# Substitutions in a minibinder against a peptidase A2 domain-containing protein

The target was a peptidase A2 domain-containing protein from Candidatus Pacearchaeota.

Target sequence: MEVYEFAGDLRVMAHFILRVEELSRFVPINAIVDTGSPITLIGPLDTKKMRISKIQLKKLDGRHKPVNIGGGKIKTKIIEKSKLKFGNEFEVEMPVEIPIEDEDNPTQPSLLGVDFMLTTKAKLFFDPHKKEAYFEIED

Starting binder sequence: SEEEAVDVVLYAFTVELEALPRNPSDGEVERVYVSARRTFRLLGVDPAKYEPRLRAVGERTLARVRAR

The predicted pose of the binder on its target:
């Protein structure tokens, strides 16, 4: 993880490779680590990298109700089986979500949410004075 | 494969450059290059090996962005 300015503010950033079962390729994701988000969200820019066809998108299940994230409510589609790779040493299989209403916030960043932390049992350590952050994940 | 990794990085790189404003600053462009090099490293690829190719793609993409 890295701590640097994103959109003019200091953020804890995670960079990982996403593999979605329905896609035959890897997708690099730049995400804000966000304890205010219950979900891991792939924002519009990173979704563009996925090269999802309209047919593939229509096959995904949507949430019936918007999900609350730190910046507001959004409607999403759920990708049930995804692999998140953090270098060569760590990967996790979990759902991720993509927004379906891009016009509301086309600059919405990708978020690594509480669902990731619960799934991996990760503890977040963050020292903004040292620009340091990391997850501690127990085996 | 390394070939698949290069394709992934170069495509993501063009997407990120195309998301920049019409007349991006040198700093905005450089941040996209830094991101691409980080992605190479995440995929186990030495970024220096592909730096000329990254530059070639970047220059073509920015020319296209500015022509909009």

All structures and binding effects described here were computed, and experiments would be needed to confirm them.

## A5M + R31F + R38Y

A5M + R31F + R38Y ranked about level with the starting design, which remained the baseline. Met5 and Phe31, at previously unengaged binder positions, reached target Phe26 and His15, respectively. Tyr38 stayed against target His15 but lacked the arginine's hydrogen bond to it and salt bridge with target Glu2. The added packing may have offset these polar losses.

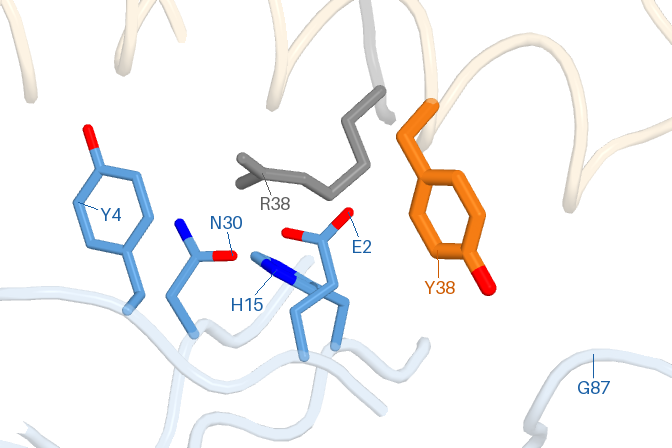
R38Y near target Glu2 and His15, with the old side chain gray, the new one orange and target residues blue. Dashes in these pictures mark polar contacts in a single prediction; only those that persist from model to model count as bonds in the text.

## R38F + L42I + L43F

R38F + L42I + L43F was expected to reduce affinity greatly. On the binder's second helix, Phe38 gave up the polar links to target Glu2 and His15, while Ile42 kept target Ile17 but lost His15. Binder Val15 also left target Lys48. New contacts, from Phe43 to target Phe26 and from binder Ser35 to target Asn30, apparently did not compensate.

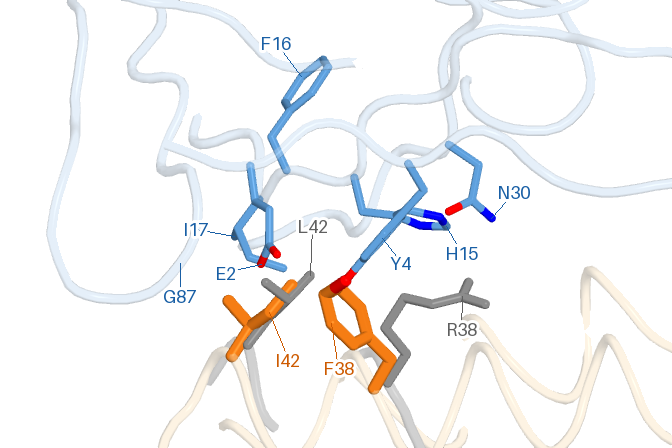
L42I and R38F beside target Glu2, His15 and Ile17.

## A12S + R38Y + R60E

The candidate carrying A12S + R38Y + R60E ranked lower than the baseline. Ser12 lay against target Pro28 and Lys49, as alanine had, and binder position 60 remained outside the interface. Tyr38 again lost the bonds to target Glu2 and His15, this time without added packing elsewhere, which may explain the decline.

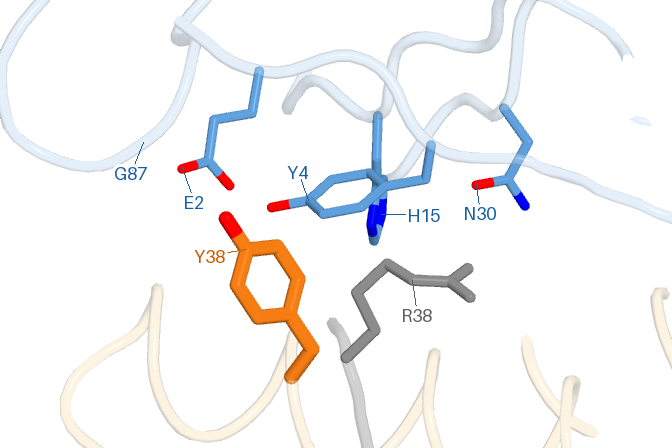
R38Y with target Glu2, Tyr4 and His15.

## Y11M + A19L + T39W

Y11M + A19L + T39W ranked far lower. Where Thr39 had touched target Pro28, Trp39 spread across target His15 to Ile17 and Pro28 to Asn30. However, the binder shifted: Met11 lost the tyrosine's packing against target Arg51 and only grazed Lys49, Leu19 met target Lys48 instead of Leu45, and binder Glu16 lost its hydrogen bond to target Asn30. The bulky indole may have displaced the first helix.

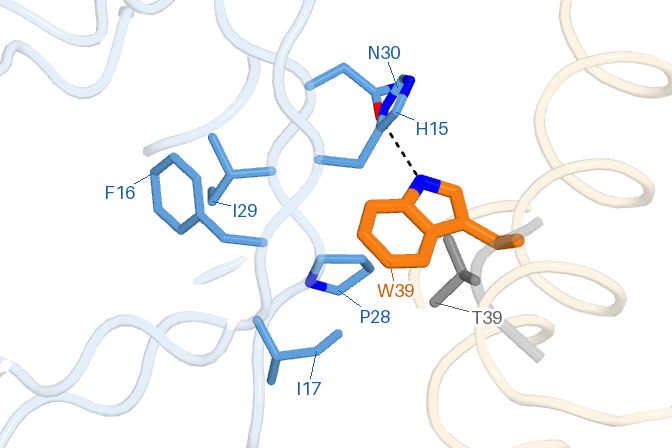
T39W among target His15, Ile17, Pro28 and Asn30.

## A12Q + R38S + L42I

A large reduction in affinity was predicted for A12Q + R38S + L42I. The binder could not be placed reliably, so its new contacts were unknown. Glutamine may have been too long for the space Ala12 occupied beside target Pro28 and Lys49, and serine could not reproduce the Arg38 salt bridge with target Glu2.

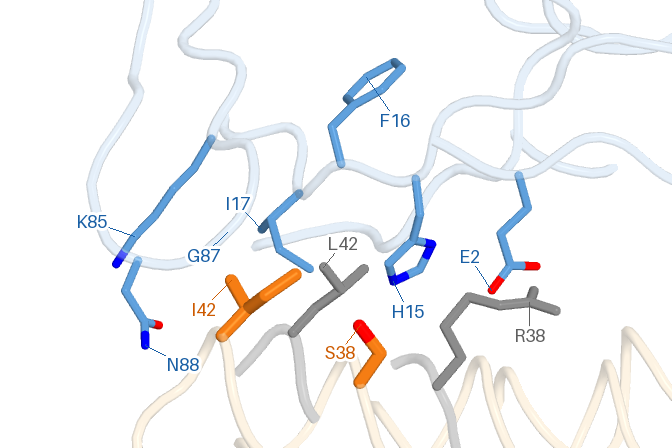
L42I and R38S near target Glu2, His15 and Ile17.

## V15W + L17P + E18D

With V15W + L17P + E18D, the design ranked much lower. Trp15 retained the valine's contacts with target Lys48 and Lys49, and Asp18 reached target Leu45. Binder Ala19 and Leu43, however, separated from target Leu45 and Ile17, respectively. Pro17 made no lasting target contact, but proline lacks a backbone amide hydrogen and could have distorted the first helix.

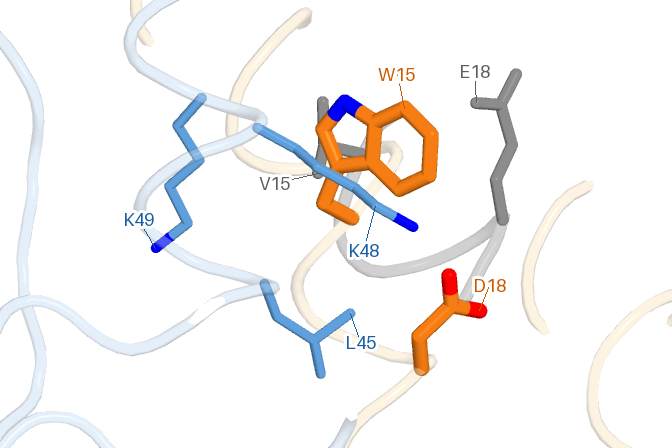
V15W and E18D alongside target Leu45, Lys48 and Lys49.

## Y11L + A12T + A19N

Y11L + A12T + A19N was expected to reduce affinity sharply, and no dependable complex emerged. Leucine removed the aromatic ring that had rested against target Lys49 and Arg51. Threonine added a branch near target Pro28, and asparagine put a polar group where Ala19 had met target Leu45. Any of these could have contributed.

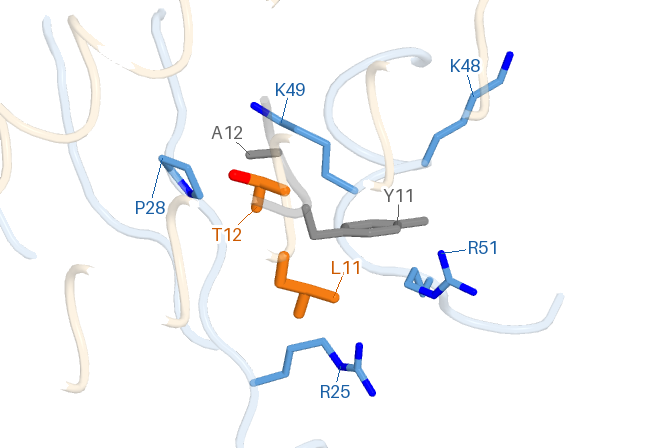
Y11L and A12T near target Pro28, Lys49 and Arg51.

## E4D + V15F + E16K

E4D + V15F + E16K fell far below the baseline, with its binding geometry unresolved. Binder Glu16 had formed a salt bridge with target Lys49, so reversing its charge plausibly introduced repulsion, despite the nearby target Asp46. That effect could not be separated from enlarging binder Val15 or shortening the peripheral Glu4.

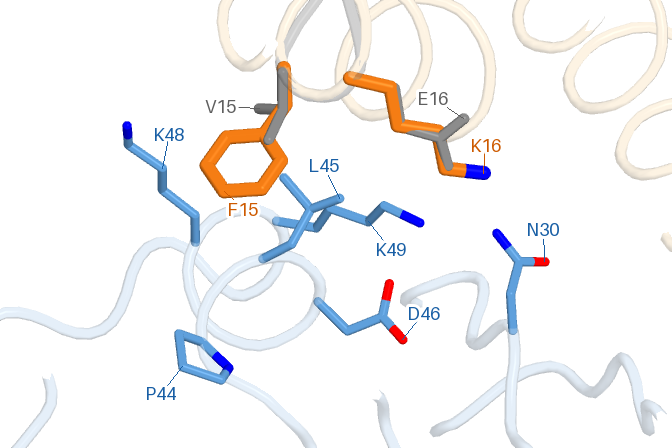
E16K and V15F overlaid on the baseline pose, near target Asn30, Asp46 and Lys49.

## E4S + R38V + L42K

Predicted affinity dropped steeply with E4S + R38V + L42K. No trustworthy arrangement was obtained to show why. Lysine put a charge where Leu42 had packed against target His15 and Ile17, a potentially costly burial, while Val38 could not supply the arginine's polar bonds.

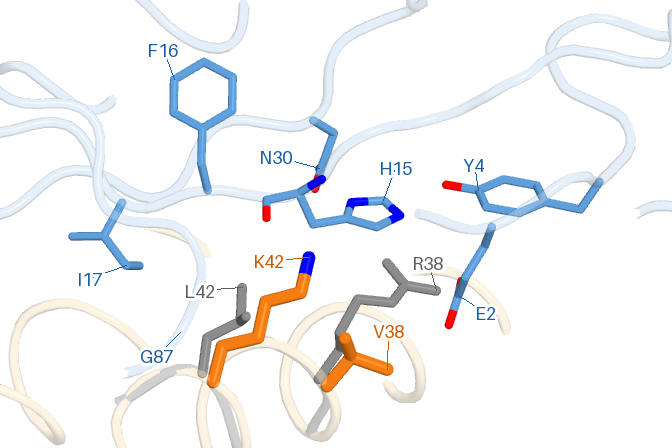
L42K and R38V superimposed on the baseline pose, beside target Glu2, His15 and Ile17.

## A12E + R38K + L42V

A12E + R38K + L42V ranked far lower, and its placement was uncertain. Lys38 preserved a positive charge, but Val42 shortened a side chain that had reached target His15 and Ile17. Although Glu12 could in principle pair with target Lys49, it may have crowded target Pro28.

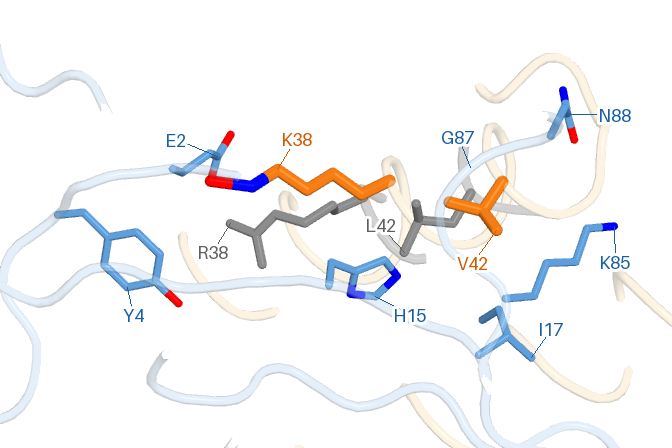
L42V and R38K with target Glu2, His15 and Ile17.

## E4F + A12M + E16Q

The combination E4F + A12M + E16Q was expected to reduce affinity substantially. Its contacts could not be assigned. Neutral Gln16 could not keep the salt bridge with target Lys49, and Met12 needed more room than alanine. Binder Glu4 had only brushed target Ser24 to Phe26, leaving the phenylalanine's role unclear.

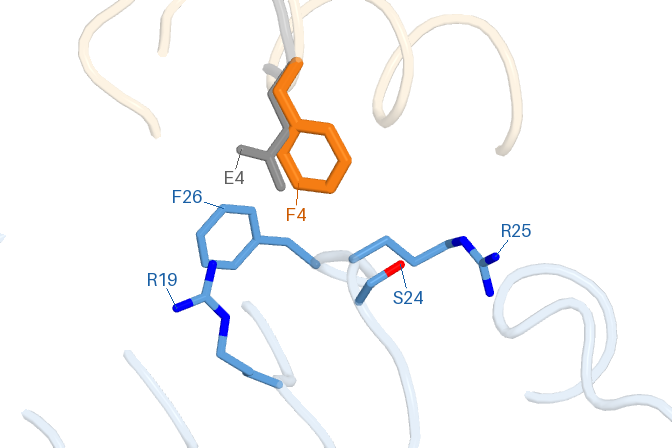
E4F laid onto the baseline pose, near target Ser24, Arg25 and Phe26.

## Y11M + A12F + V15T

Y11M + A12F + V15T ranked much lower and yielded no reliable binding mode. All the replaced binder residues had packed against target Lys49. Removing a ring, enlarging an alanine and adding a hydroxyl probably spoiled the fit around that lysine's hydrocarbon stem.

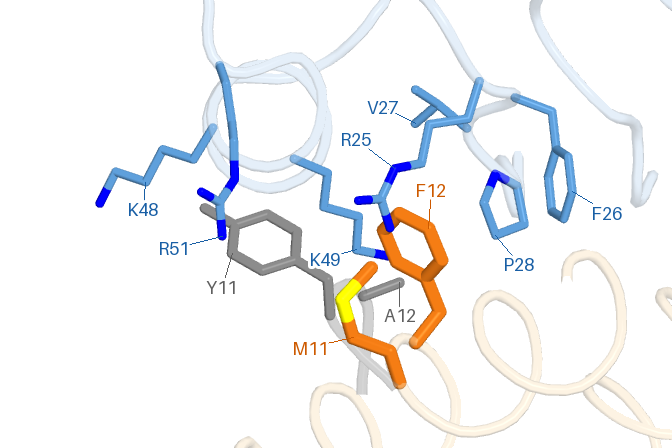
A12F and Y11M beside target Pro28, Lys49 and Arg51.

## E4F + Y11W + L42A

For E4F + Y11W + L42A, the prediction was a large loss of affinity, without a well-defined complex. Ala42 removed most of the side chain that had covered target Ile17. Trp11 remained aromatic but may have fitted target Lys49 and Arg51 less well than tyrosine. Neither substitution was tested apart from E4F.

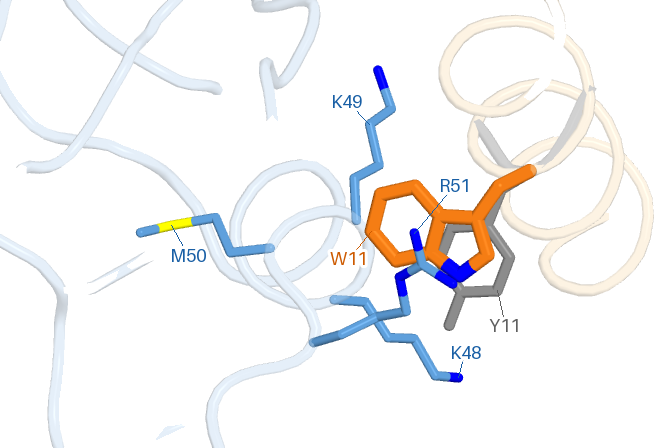
Y11W overlaid on the baseline pose, with target Lys48, Lys49 and Arg51.

## E4R + E16S + A19V

E4R + E16S + A19V ranked far beneath the baseline and could not be positioned with confidence. Ser16 was uncharged and probably too short to replace the glutamate's bonds to target Asn30 and Lys49. Arg4 may also have repelled target Arg25, while Val19 added bulk near target Leu45.

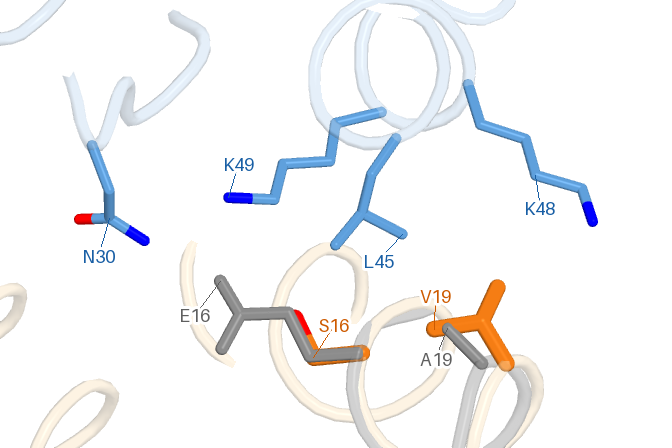
E16S and A19V placed on the baseline pose, near target Asn30, Leu45 and Lys49.

## A5M + R38Y + T39A

A5M + R38Y + T39A was expected to enhance affinity and became the new baseline. Met5 gained packing against target Phe26, Tyr38 stayed on target His15 without the arginine's polar bonds, and binder Leu42 reached target Phe16. Ala39 kept the threonine's contact with target Pro28.

The earlier candidate combining A5M + R38Y with R31F had only tied, which suggested a benefit from the smaller, helix-favoring Ala39. However, this candidate also retained binder Arg31, now paired with target Glu2 and resting on Tyr4, so the effect of T39A was not isolated.

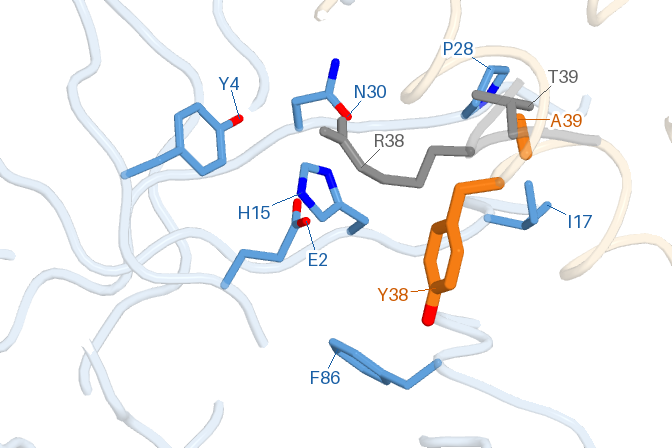
R38Y and T39A beside target Glu2, His15 and Pro28.

## A12S + G27A + R31F

Adding A12S + G27A + R31F left the ranking essentially unchanged, and the baseline was kept. Phe31 exchanged the salt bridge with target Glu2 for broad packing across target Tyr4, Phe6, Met13, His15 and Asn30. Ala27 grazed target Phe6, and Ser12 hydrogen-bonded to target Lys49, while binder Glu4 left target Phe26. The contacts did not clearly explain the tie.

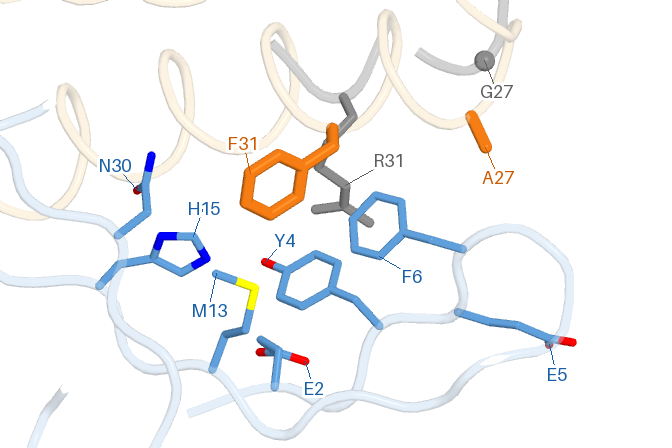
R31F and G27A near target Tyr4, Phe6, Met13 and His15.

## E3R + G27A + R31F

E3R + G27A + R31F ranked higher, and these substitutions were carried into the baseline. Phe31 again traded the salt bridge with target Glu2 for the surface formed by target Tyr4, Phe6, Met13, His15 and Asn30, whose rings and methionine suit an aromatic partner. Neither Arg3 nor Ala27 held a persistent target contact, although they could have acted through overall charge or helix stability.

Because the preceding candidate shared G27A + R31F and only tied, the gain could not be assigned to Phe31 alone. Adding Arg3, retaining Ala12 or both apparently mattered.

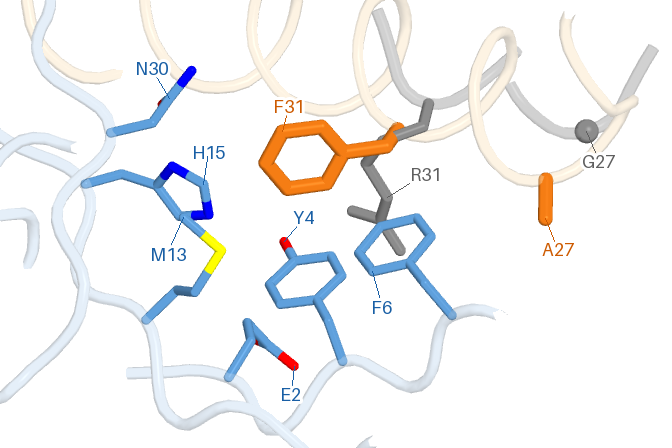
R31F and G27A with target Glu2, Tyr4, Phe6 and Met13.

## V8F + E16N + L43D

V8F + E16N + L43D was expected to reduce affinity severely, and no credible bound structure resulted. Asp43 introduced a charge where leucine had met the nonpolar target Ile17 and Phe26. Phe8 may have crowded the valine's former site on target Phe26, and Asn16 removed the charge that had paired with target Lys49.

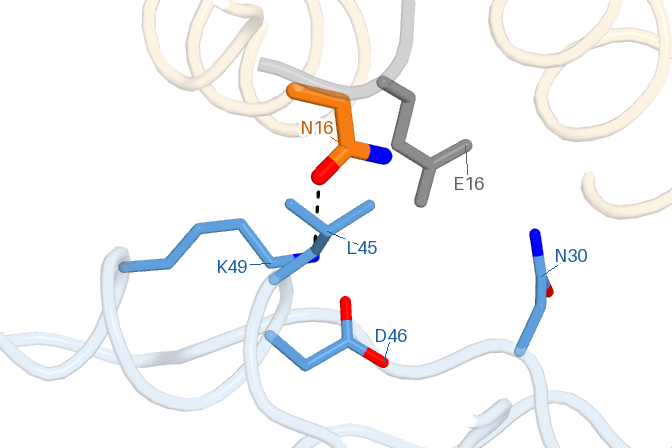
E16N near target Asn30, Asp46 and Lys49.

## A12P + F31N + L43D

A12P + F31N + L43D ranked far lower, leaving the baseline in place. With the binder's orientation undetermined, several causes were plausible. Pro12 could have kinked the first helix, Asn31 removed the ring lying against target Tyr4 and Phe6, and Asp43 again put a carboxylate at a hydrophobic contact.

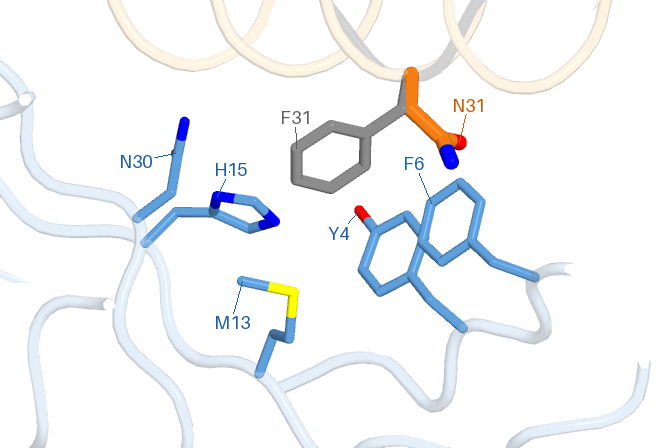
F31N superimposed on the baseline pose, among target Tyr4, Phe6, Met13 and His15.

## E3R + A5M + G27A + R31F + R38Y + T39A

The best design carried E3R + A5M + G27A + R31F + R38Y + T39A. It ranked far higher than the starting binder, and its interface was predicted with confidence.

Final binder sequence: SEREMVDVVLYAFTVELEALPRNPSDAEVEFVYVSARYAFRLLGVDPAKYEPRLRAVGERTLARVRAR

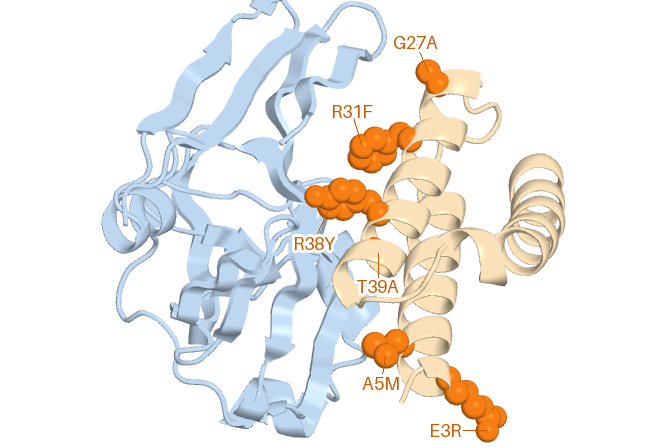
The whole final complex, with the target pale blue, the binder pale orange and the substituted side chains as orange spheres.

On the binder's first helix, the predictions favored nonpolar Met5 and Val8 against target Phe26, with aromatic Tyr11, small Ala12 and compact Val15 around target Lys49. Acidic Glu16 bonded to that lysine and to target Asn30, and small Ala19 met target Leu45. On the second helix, they favored aromatic Phe31 over target Tyr4, Phe6 and Met13, aromatic Tyr38 against target His15, and small Ala39 beside target Pro28. Hydrophobic Leu42 and Leu43 covered target Ile17, with Leu42 also forming a backbone hydrogen bond to target Lys85.

Because substitutions were always combined, these positional preferences remained inferences. The predictions disfavored candidates with bulky residues at binder positions 12 or 39, replacements for Tyr11, Val15, Glu16 or Leu42, a charge in the leucine patch, or proline within the first helix.